# Reading a nanobody interface on a UspA domain

The surface this nanobody covers is built around a helix of its target, a UspA domain-containing protein from Streptomycetaceae. The helix presents both nonpolar and charged side chains, with a strand and several loops alongside it.

Target sequence: MRVVVGVSGSPGSLAALHRAVAEARRAAERGGAAQVLALHAWEPPGGEFGYRRSPFPPLLSAVREEAERRLREAVAETGADRAGVPVTALTVRAAPATALLTAADRPDDLLVLGPAGTWWHRGLRASVPAHCVRRSRCPVLVVPRPELALLLDGLTRRAVDAELRDLVARG

Starting nanobody: QVQLQESGGGLVQAGGSLRLSCAASGSLSRLSVMGWYRQAPGKQRELVAVITSVKTEYADSVKGRFTISRDNAKNTVYLQMDSLRPEDTAVYYCNAENLFSDDEEYWGQGTQVTVSS

This is the structural model for those sequences.
């Protein structure tokens, strides 16, 4: 069993990486072979169409090396490289959904994704998770935004609002 | 959100030097790939130089004459341009992006560099 996970460095994608490791460990505990494929998709600055109008291969190597460094940092931050299952980190020059679907191409694979958040700035409504679910040949698991991060956001805002009200009242 | 503003362009004689600056209005800490691009009238925008956390790369046409650097404390990227030629005449644009987020790519509005023969 290969557990394929998309990693973007966001808290949601790191939660997805943690879940992917957990799924692989559970499969290994049942006596099956299991591994994690941690995948980061990247494109050149200005996008593929912009790059192709004035190609410059040294740009691609510089960007790929930086992407590899960032992916290794994400794997180390989660402890995934010390989790007791094989973890392979890959960077792929492609759109995220294309990279993930190409990598998770076996029926016995599991595709693990973080929440769709980062594609909204381009006006696209079709999210990477939705695209993967429609096209995947294997099960897809979408990990929600971590509950603790949502709780902390709410608690922090309430605490700041309460402190501000208290300051005004003493005023 | 980050806004980029280039400065330091102008008119200079061939063989002269200019230093371009790209100031960011926000933190550059998440932006892992930064670069300078240029566009001459009637031509496509092309890469001049790129800087990452691990290396720098230059277009062949500027290698040995131009130097890219960054100062994270000042949230600024620089392009030192020496031995300028008329062919370097263009609008120069700063770019910065976070490879882990496709909504964190930023472009400046550009600064004109004109090199007279």

Residues are numbered sequentially along each chain, not by an antibody scheme. Every structure and effect described here is a computed prediction, with no binding measurements behind it. Each variant is made from the best design so far, the baseline, and compared with it.

## CDR2 and the target helix

The first variant changes Thr52 to Lys and Asp103 to Thr. Thr52 rests on Ala62 and Glu66 of the target helix, while Asp103, in CDR3, lies against target His121. Predicted affinity decreases sharply, and no reliable binding pose emerges. A long lysine may not fit where threonine sits, though either mutation could be responsible.

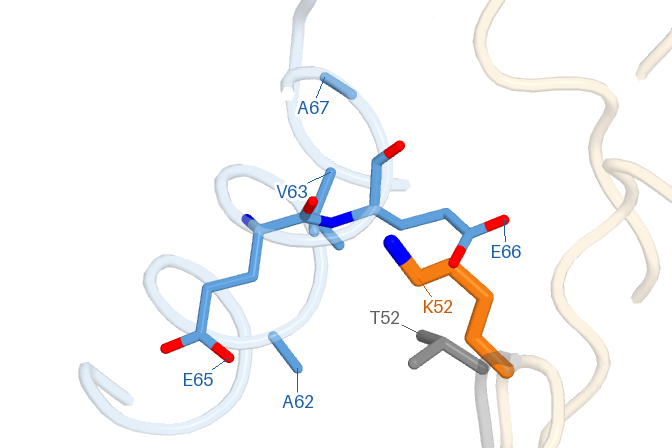
Thr52 to Lys near target Ala62 and Glu66, with the variant laid onto the earlier pose: old side chain gray, new one orange, target residues blue. In every panel, a dashed line is a polar contact in that particular model; some don't hold up in repeat predictions, and the text doesn't count them.

Next, Thr52 to Asn is paired with Asp102 to Gln, which replaces a CDR3 residue that only grazes target Arg122. The calculation strongly disfavors the pair and cannot place the nanobody with confidence. Asparagine is close to threonine in size but lacks its methyl group and beta branch, so shape may matter against the helix.

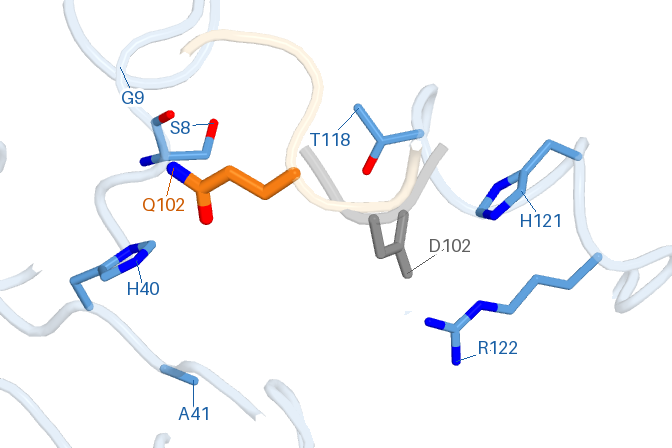
Asp102 to Gln near target His121 and Arg122, with the variant laid onto the earlier pose.

Ser53 to Ala comes with Tyr58 to Asn. Ser53 hydrogen bonds to target Glu66 and Arg69, whereas Tyr58 just brushes target Phe56. The predicted effect is negative. Ala53 keeps the backbone hydrogen bond to Glu66 and lies against Arg69, but has no hydroxyl for side-chain bonds. That loss is the likelier cause, since Asn58 remains as peripheral as the tyrosine.

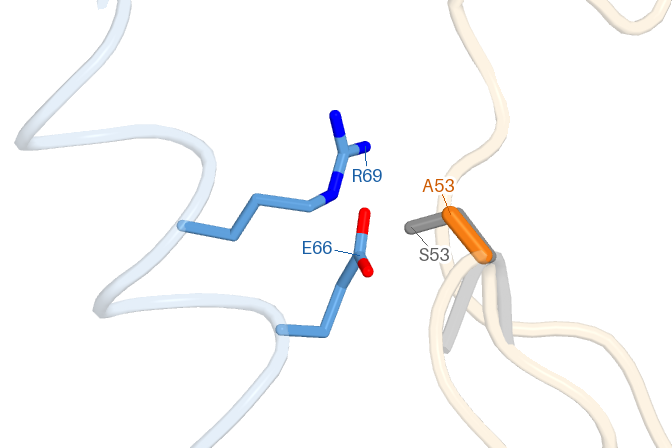
Ser53 to Ala beside target Glu66 and Arg69.

Val50 to Gly and Ser101 to Gly each remove a side chain. Val50 sits on target Leu59, and Ser101 has no consistent partner. This variant is expected to reduce affinity greatly, and its pose is uncertain. Losing valine probably leaves a gap over the leucine, and the glycines may also loosen the nanobody's backbone.

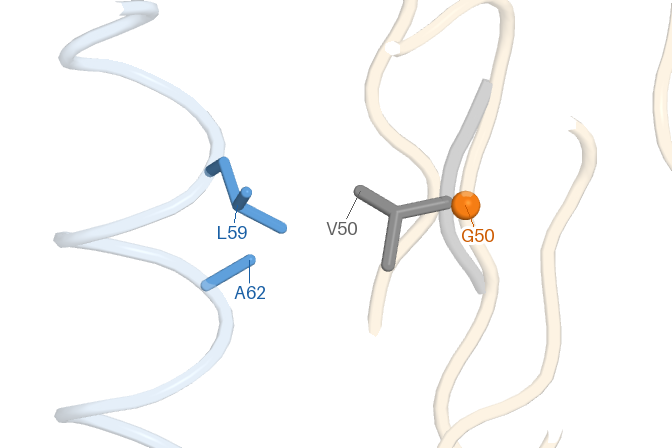
Val50 to Gly near target Leu59 and Ala62, with the variant laid onto the earlier pose.

Thr52 to Leu is tried alongside Lys55 to Glu. Both original residues touch target Ala62, and Lys55 also forms a salt bridge with target Glu65. The predicted effect is strongly negative, with no dependable pose. Reversing the charge would put two carboxylates together, and leucine may crowd the helix.

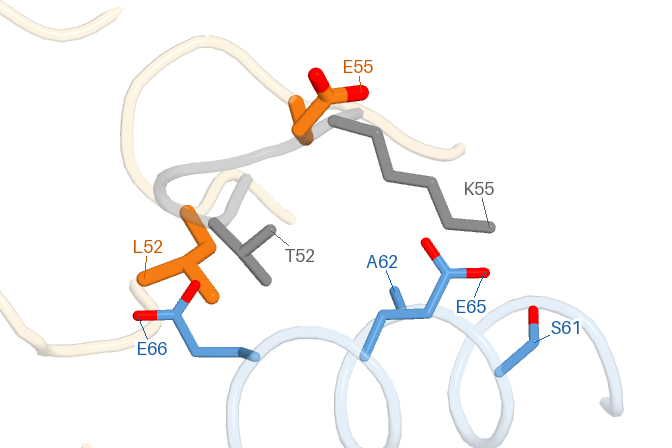
Thr52 to Leu and Lys55 to Glu near target Ala62, Glu65 and Glu66, with the variant laid onto the earlier pose.

Thr52 to Arg and Ser53 to Asn alter neighbors that both contact target Glu66. Predicted affinity decreases steeply, and the complex has no trustworthy arrangement. Arginine could complement the nearby glutamates, but there may be no room for it. The results with Lys, Asn, Leu and Arg suggest a close fit around Thr52, although each came with another mutation. The starting design remains the baseline.

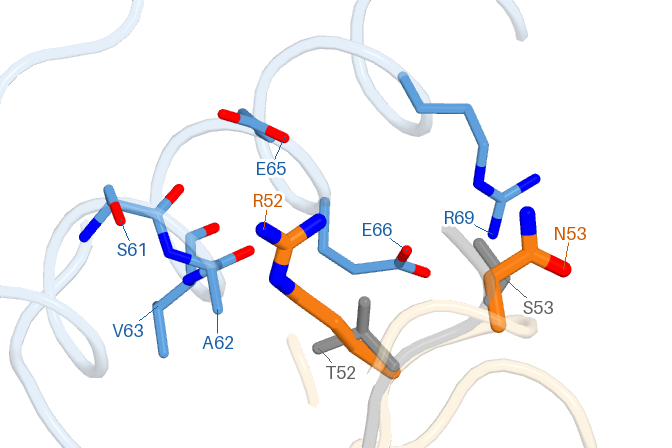
Thr52 to Arg and Ser53 to Asn near target Ala62, Glu66 and Arg69, with the variant laid onto the earlier pose.

## CDR3 and the target loops

Glu97 to Phe and Glu105 to Asp both face the target loop around Pro45. Glu97 skims target Glu43, Pro45 and Gly46, and Glu105 hydrogen bonds to the Gly46 backbone. The pair is expected to enhance affinity, so both mutations enter the baseline. Phe97 and Asp105 each settle against Pro45, and the shorter acid preserves the hydrogen bond. Covering the proline and removing a negative charge near Glu43 could both contribute.

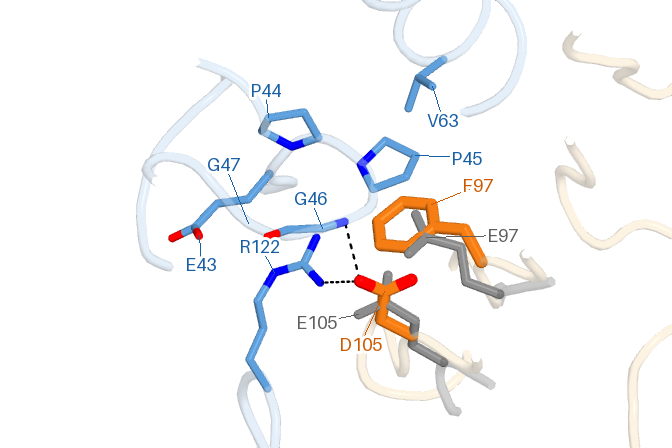
Glu97 to Phe and Glu105 to Asp beside target Glu43, Pro45 and Gly46.

The next variant takes Phe100 to Gly and Asp105 to Ser. Phe100 nestles among target Ser8, Gly9, His40, Arg70 and Leu71, while Asp105 holds the Pro45 loop. The calculation disfavors this combination. Gly100 scarcely reaches Ser8 and His40, and Ser105 has no lasting contact. Gains elsewhere, including a hydrogen bond from binder Lys55 to target Ser61, apparently cannot make up for these losses.

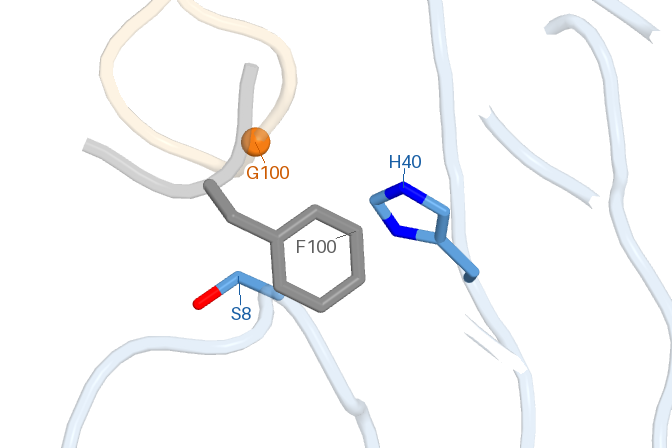
Phe100 to Gly near target Ser8 and His40, with the old binder laid onto the new pose.

Ser101 to Asp and Asp103 to Ala move a charge along CDR3. In this baseline, Ser101 lightly touches target Ser8, and Asp103 grazes target Ala41, Trp42 and Glu43. Predicted affinity is essentially unchanged, and the baseline stands. Asp101 only brushes Ser8 and Ser10, Ala103 has no regular partner, and binder Leu99 slips off target Val63. Both mutated positions seem marginal to the interface.

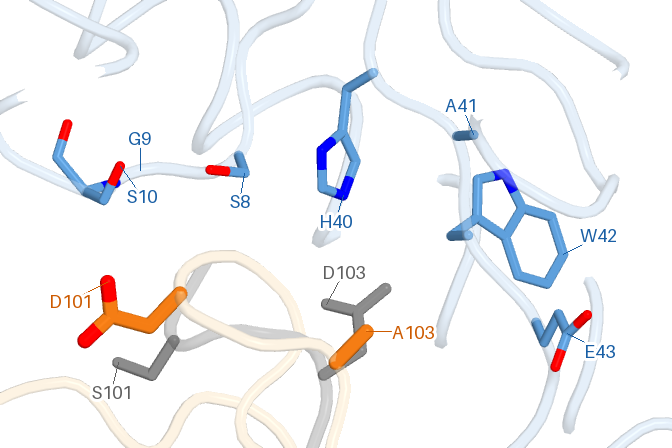
Ser101 to Asp and Asp103 to Ala near target Ser8, Ser10 and Trp42.

Phe100 to Tyr adds a hydroxyl to the ring lying between target Gly9 and Leu71, and Asp105 to Gln replaces the acid bonded to target Gly46. A large decrease in affinity is predicted. Tyr100 retains Ser8 and His40 but loses Gly9, Arg70 and Leu71, while Gln105 gives up the hydrogen bond. Binder Val54 newly meets target Glu65. The hydroxyl may be hard to accommodate, but the two mutations cannot be separated.

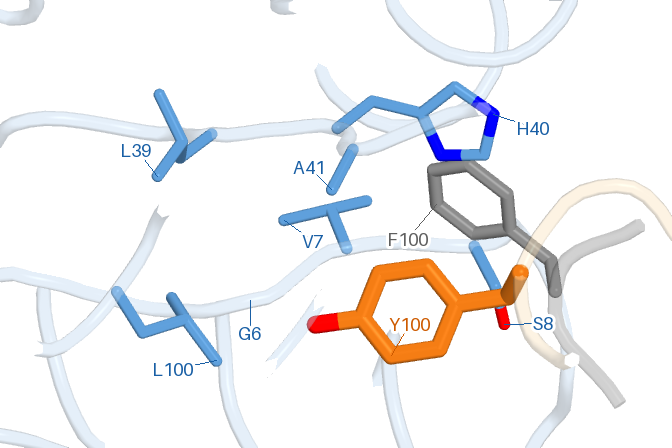
Phe100 to Tyr near target Ser8 and His40, with the old binder laid onto the new pose.

Phe97 to Glu restores the original residue over target Pro45, while Asp103 to Phe puts a ring where the acid skirts target Trp42. The predicted effect is negative. Phe103 does lie against target Ala41, Trp42 and Pro96, and binder Ser101 and Asp102 gain hydrogen bonds to target Ser8. But Glu97 hardly engages Pro45, and returning its charge near Glu43 may outweigh those additions.

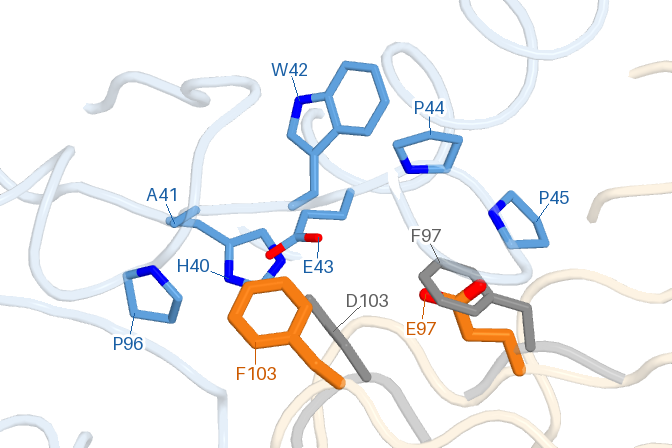
Phe97 to Glu and Asp103 to Phe near target Trp42, Glu43, Pro45 and Pro96.

## Where the helix meets the strand

Leu31 to Phe, in CDR1, accompanies Leu99 to Val. Leu31 has only a glancing contact with target Arg70, while Leu99 rests on target Val63, Glu66 and Ala67. Predicted affinity increases, and both mutations are carried forward. Val99 keeps those partners, adds target Trp42 and makes a backbone hydrogen bond to target His40. Binder Phe100 now reaches target Val7 and Ala74 and bonds backbone to backbone with Gly9. The smaller valine plausibly lets CDR3 seat more closely. Phe31 has no stable target contact, though an indirect role is possible.

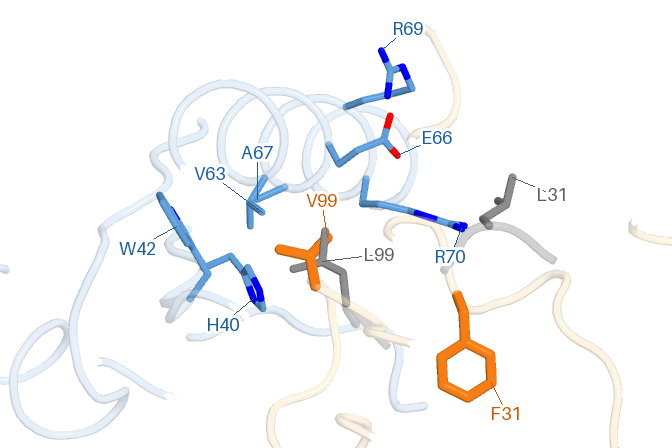
Leu99 to Val and Leu31 to Phe, with target His40, Trp42, Val63 and Arg70.

## Around Phe56, Pro45 and Gly9

Tyr58 to Phe removes a hydroxyl at the fringe of target Phe56, and Phe97 to Thr shrinks the residue on target Pro45. The calculation shows no real preference, so neither is kept. Phe58 stays peripheral and Thr97 still covers Pro45, although binder Val99 loses target Trp42. Position 97 apparently need not be aromatic, as a small uncharged residue can serve too.

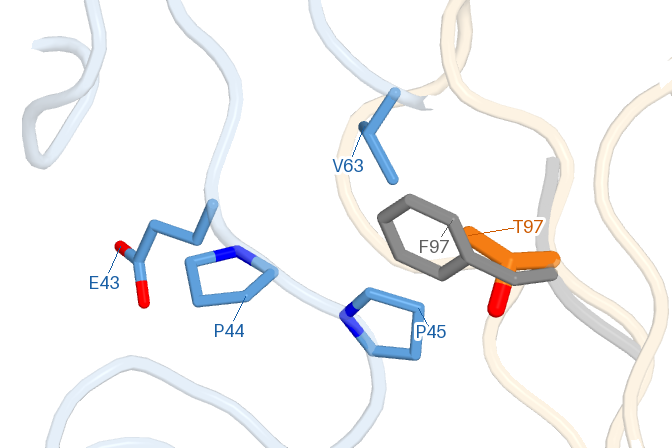
Phe97 to Thr near target Glu43 and Pro45.

Phe97 to Glu is now combined with Phe100 to Tyr, altering both the contact with target Pro45 and the ring enclosed by target Val7, His40, Leu71 and their neighbors. The variant is expected to reduce affinity substantially. Glu97 finds no steady partner, Tyr100 rests only on target Ser10, and binder Val99 loses target His40, Trp42 and Val63. CDR3 appears displaced, consistent with the earlier variants carrying either mutation.

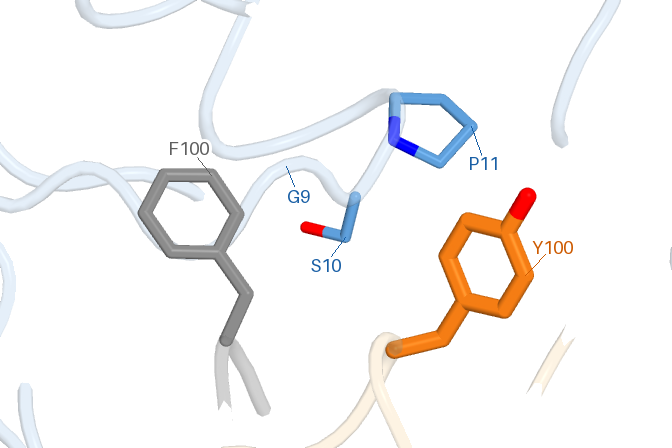
Phe100 to Tyr near target Gly9, Ser10 and Pro11, with the old binder laid onto the new pose.

Tyr58 to Trp and Asn95 to Arg enlarge residues that only skim target Phe56 and Pro45, respectively. The pair is strongly disfavored by the calculation. Trp58 gains nothing, while Arg95 presses on Pro45. Binder Ser53 and Lys55 add helix contacts, but binder Gln44 no longer lies against target Arg53, and Val99 leaves target Trp42 and Val63. The extra bulk may shift the nanobody, though the contacts do not fully explain so large an effect.

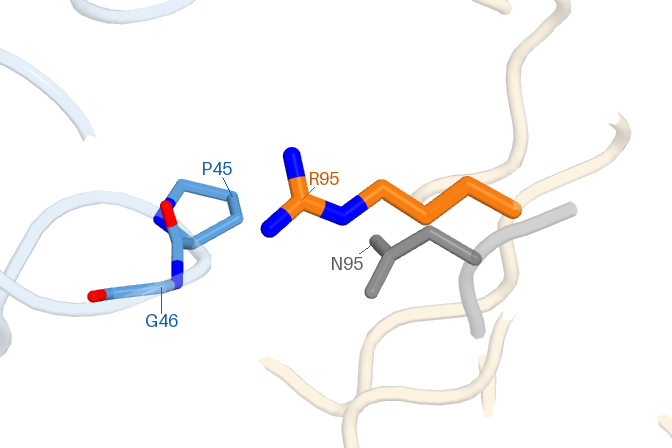
Asn95 to Arg beside target Pro45 and Gly46.

## What this surface asks of a binder

The best design carries Leu31 to Phe, Glu97 to Phe, Leu99 to Val and Glu105 to Asp. Its predicted affinity is far higher than that of the start, and its interface is modelled with confidence.

Final nanobody: QVQLQESGGGLVQAGGSLRLSCAASGSLSRFSVMGWYRQAPGKQRELVAVITSVKTEYADSVKGRFTISRDNAKNTVYLQMDSLRPEDTAVYYCNAFNVFSDDEDYWGQGTQVTVSS

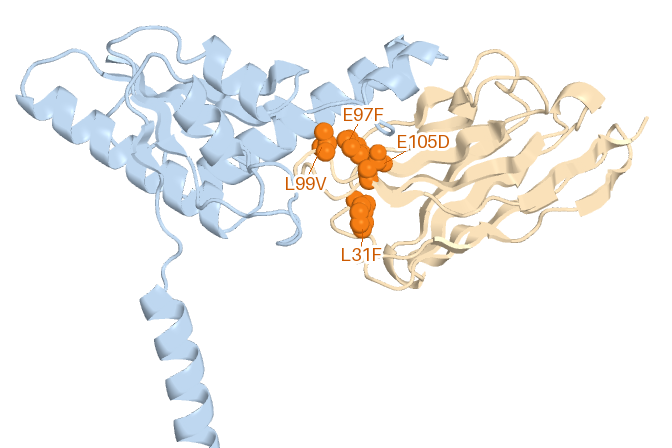
The final complex, with the target pale blue, the binder pale orange and side chains that differ from the start as orange spheres.

Because mutations came in pairs, preferences at single positions are inferences. Along the target helix, the predictions favor nonpolar cover for Leu59 from binder Leu47 and Val50, a compact threonine at binder position 52, a serine hydroxyl at 53 for target Glu66, and a positive charge at 55 for target Glu65.

In CDR3, they favor a small branched hydrophobe at 99 and phenylalanine at 100, between the target's helix, His40 and Gly9 loop. The target's Pro45 loop suits an uncharged residue at binder position 97 and an acid at 105 that reaches the Gly46 backbone. Binder positions 101 and 103 look more forgiving.

The predictions argue against replacing binder Thr52, against glycine at 50 or 100, an acid at 55 or 97 and tyrosine at 100, and against enlarging 58 and 95 together. They give little reason to add contacts at the rim if doing so unsettles residues 97, 99 and 100.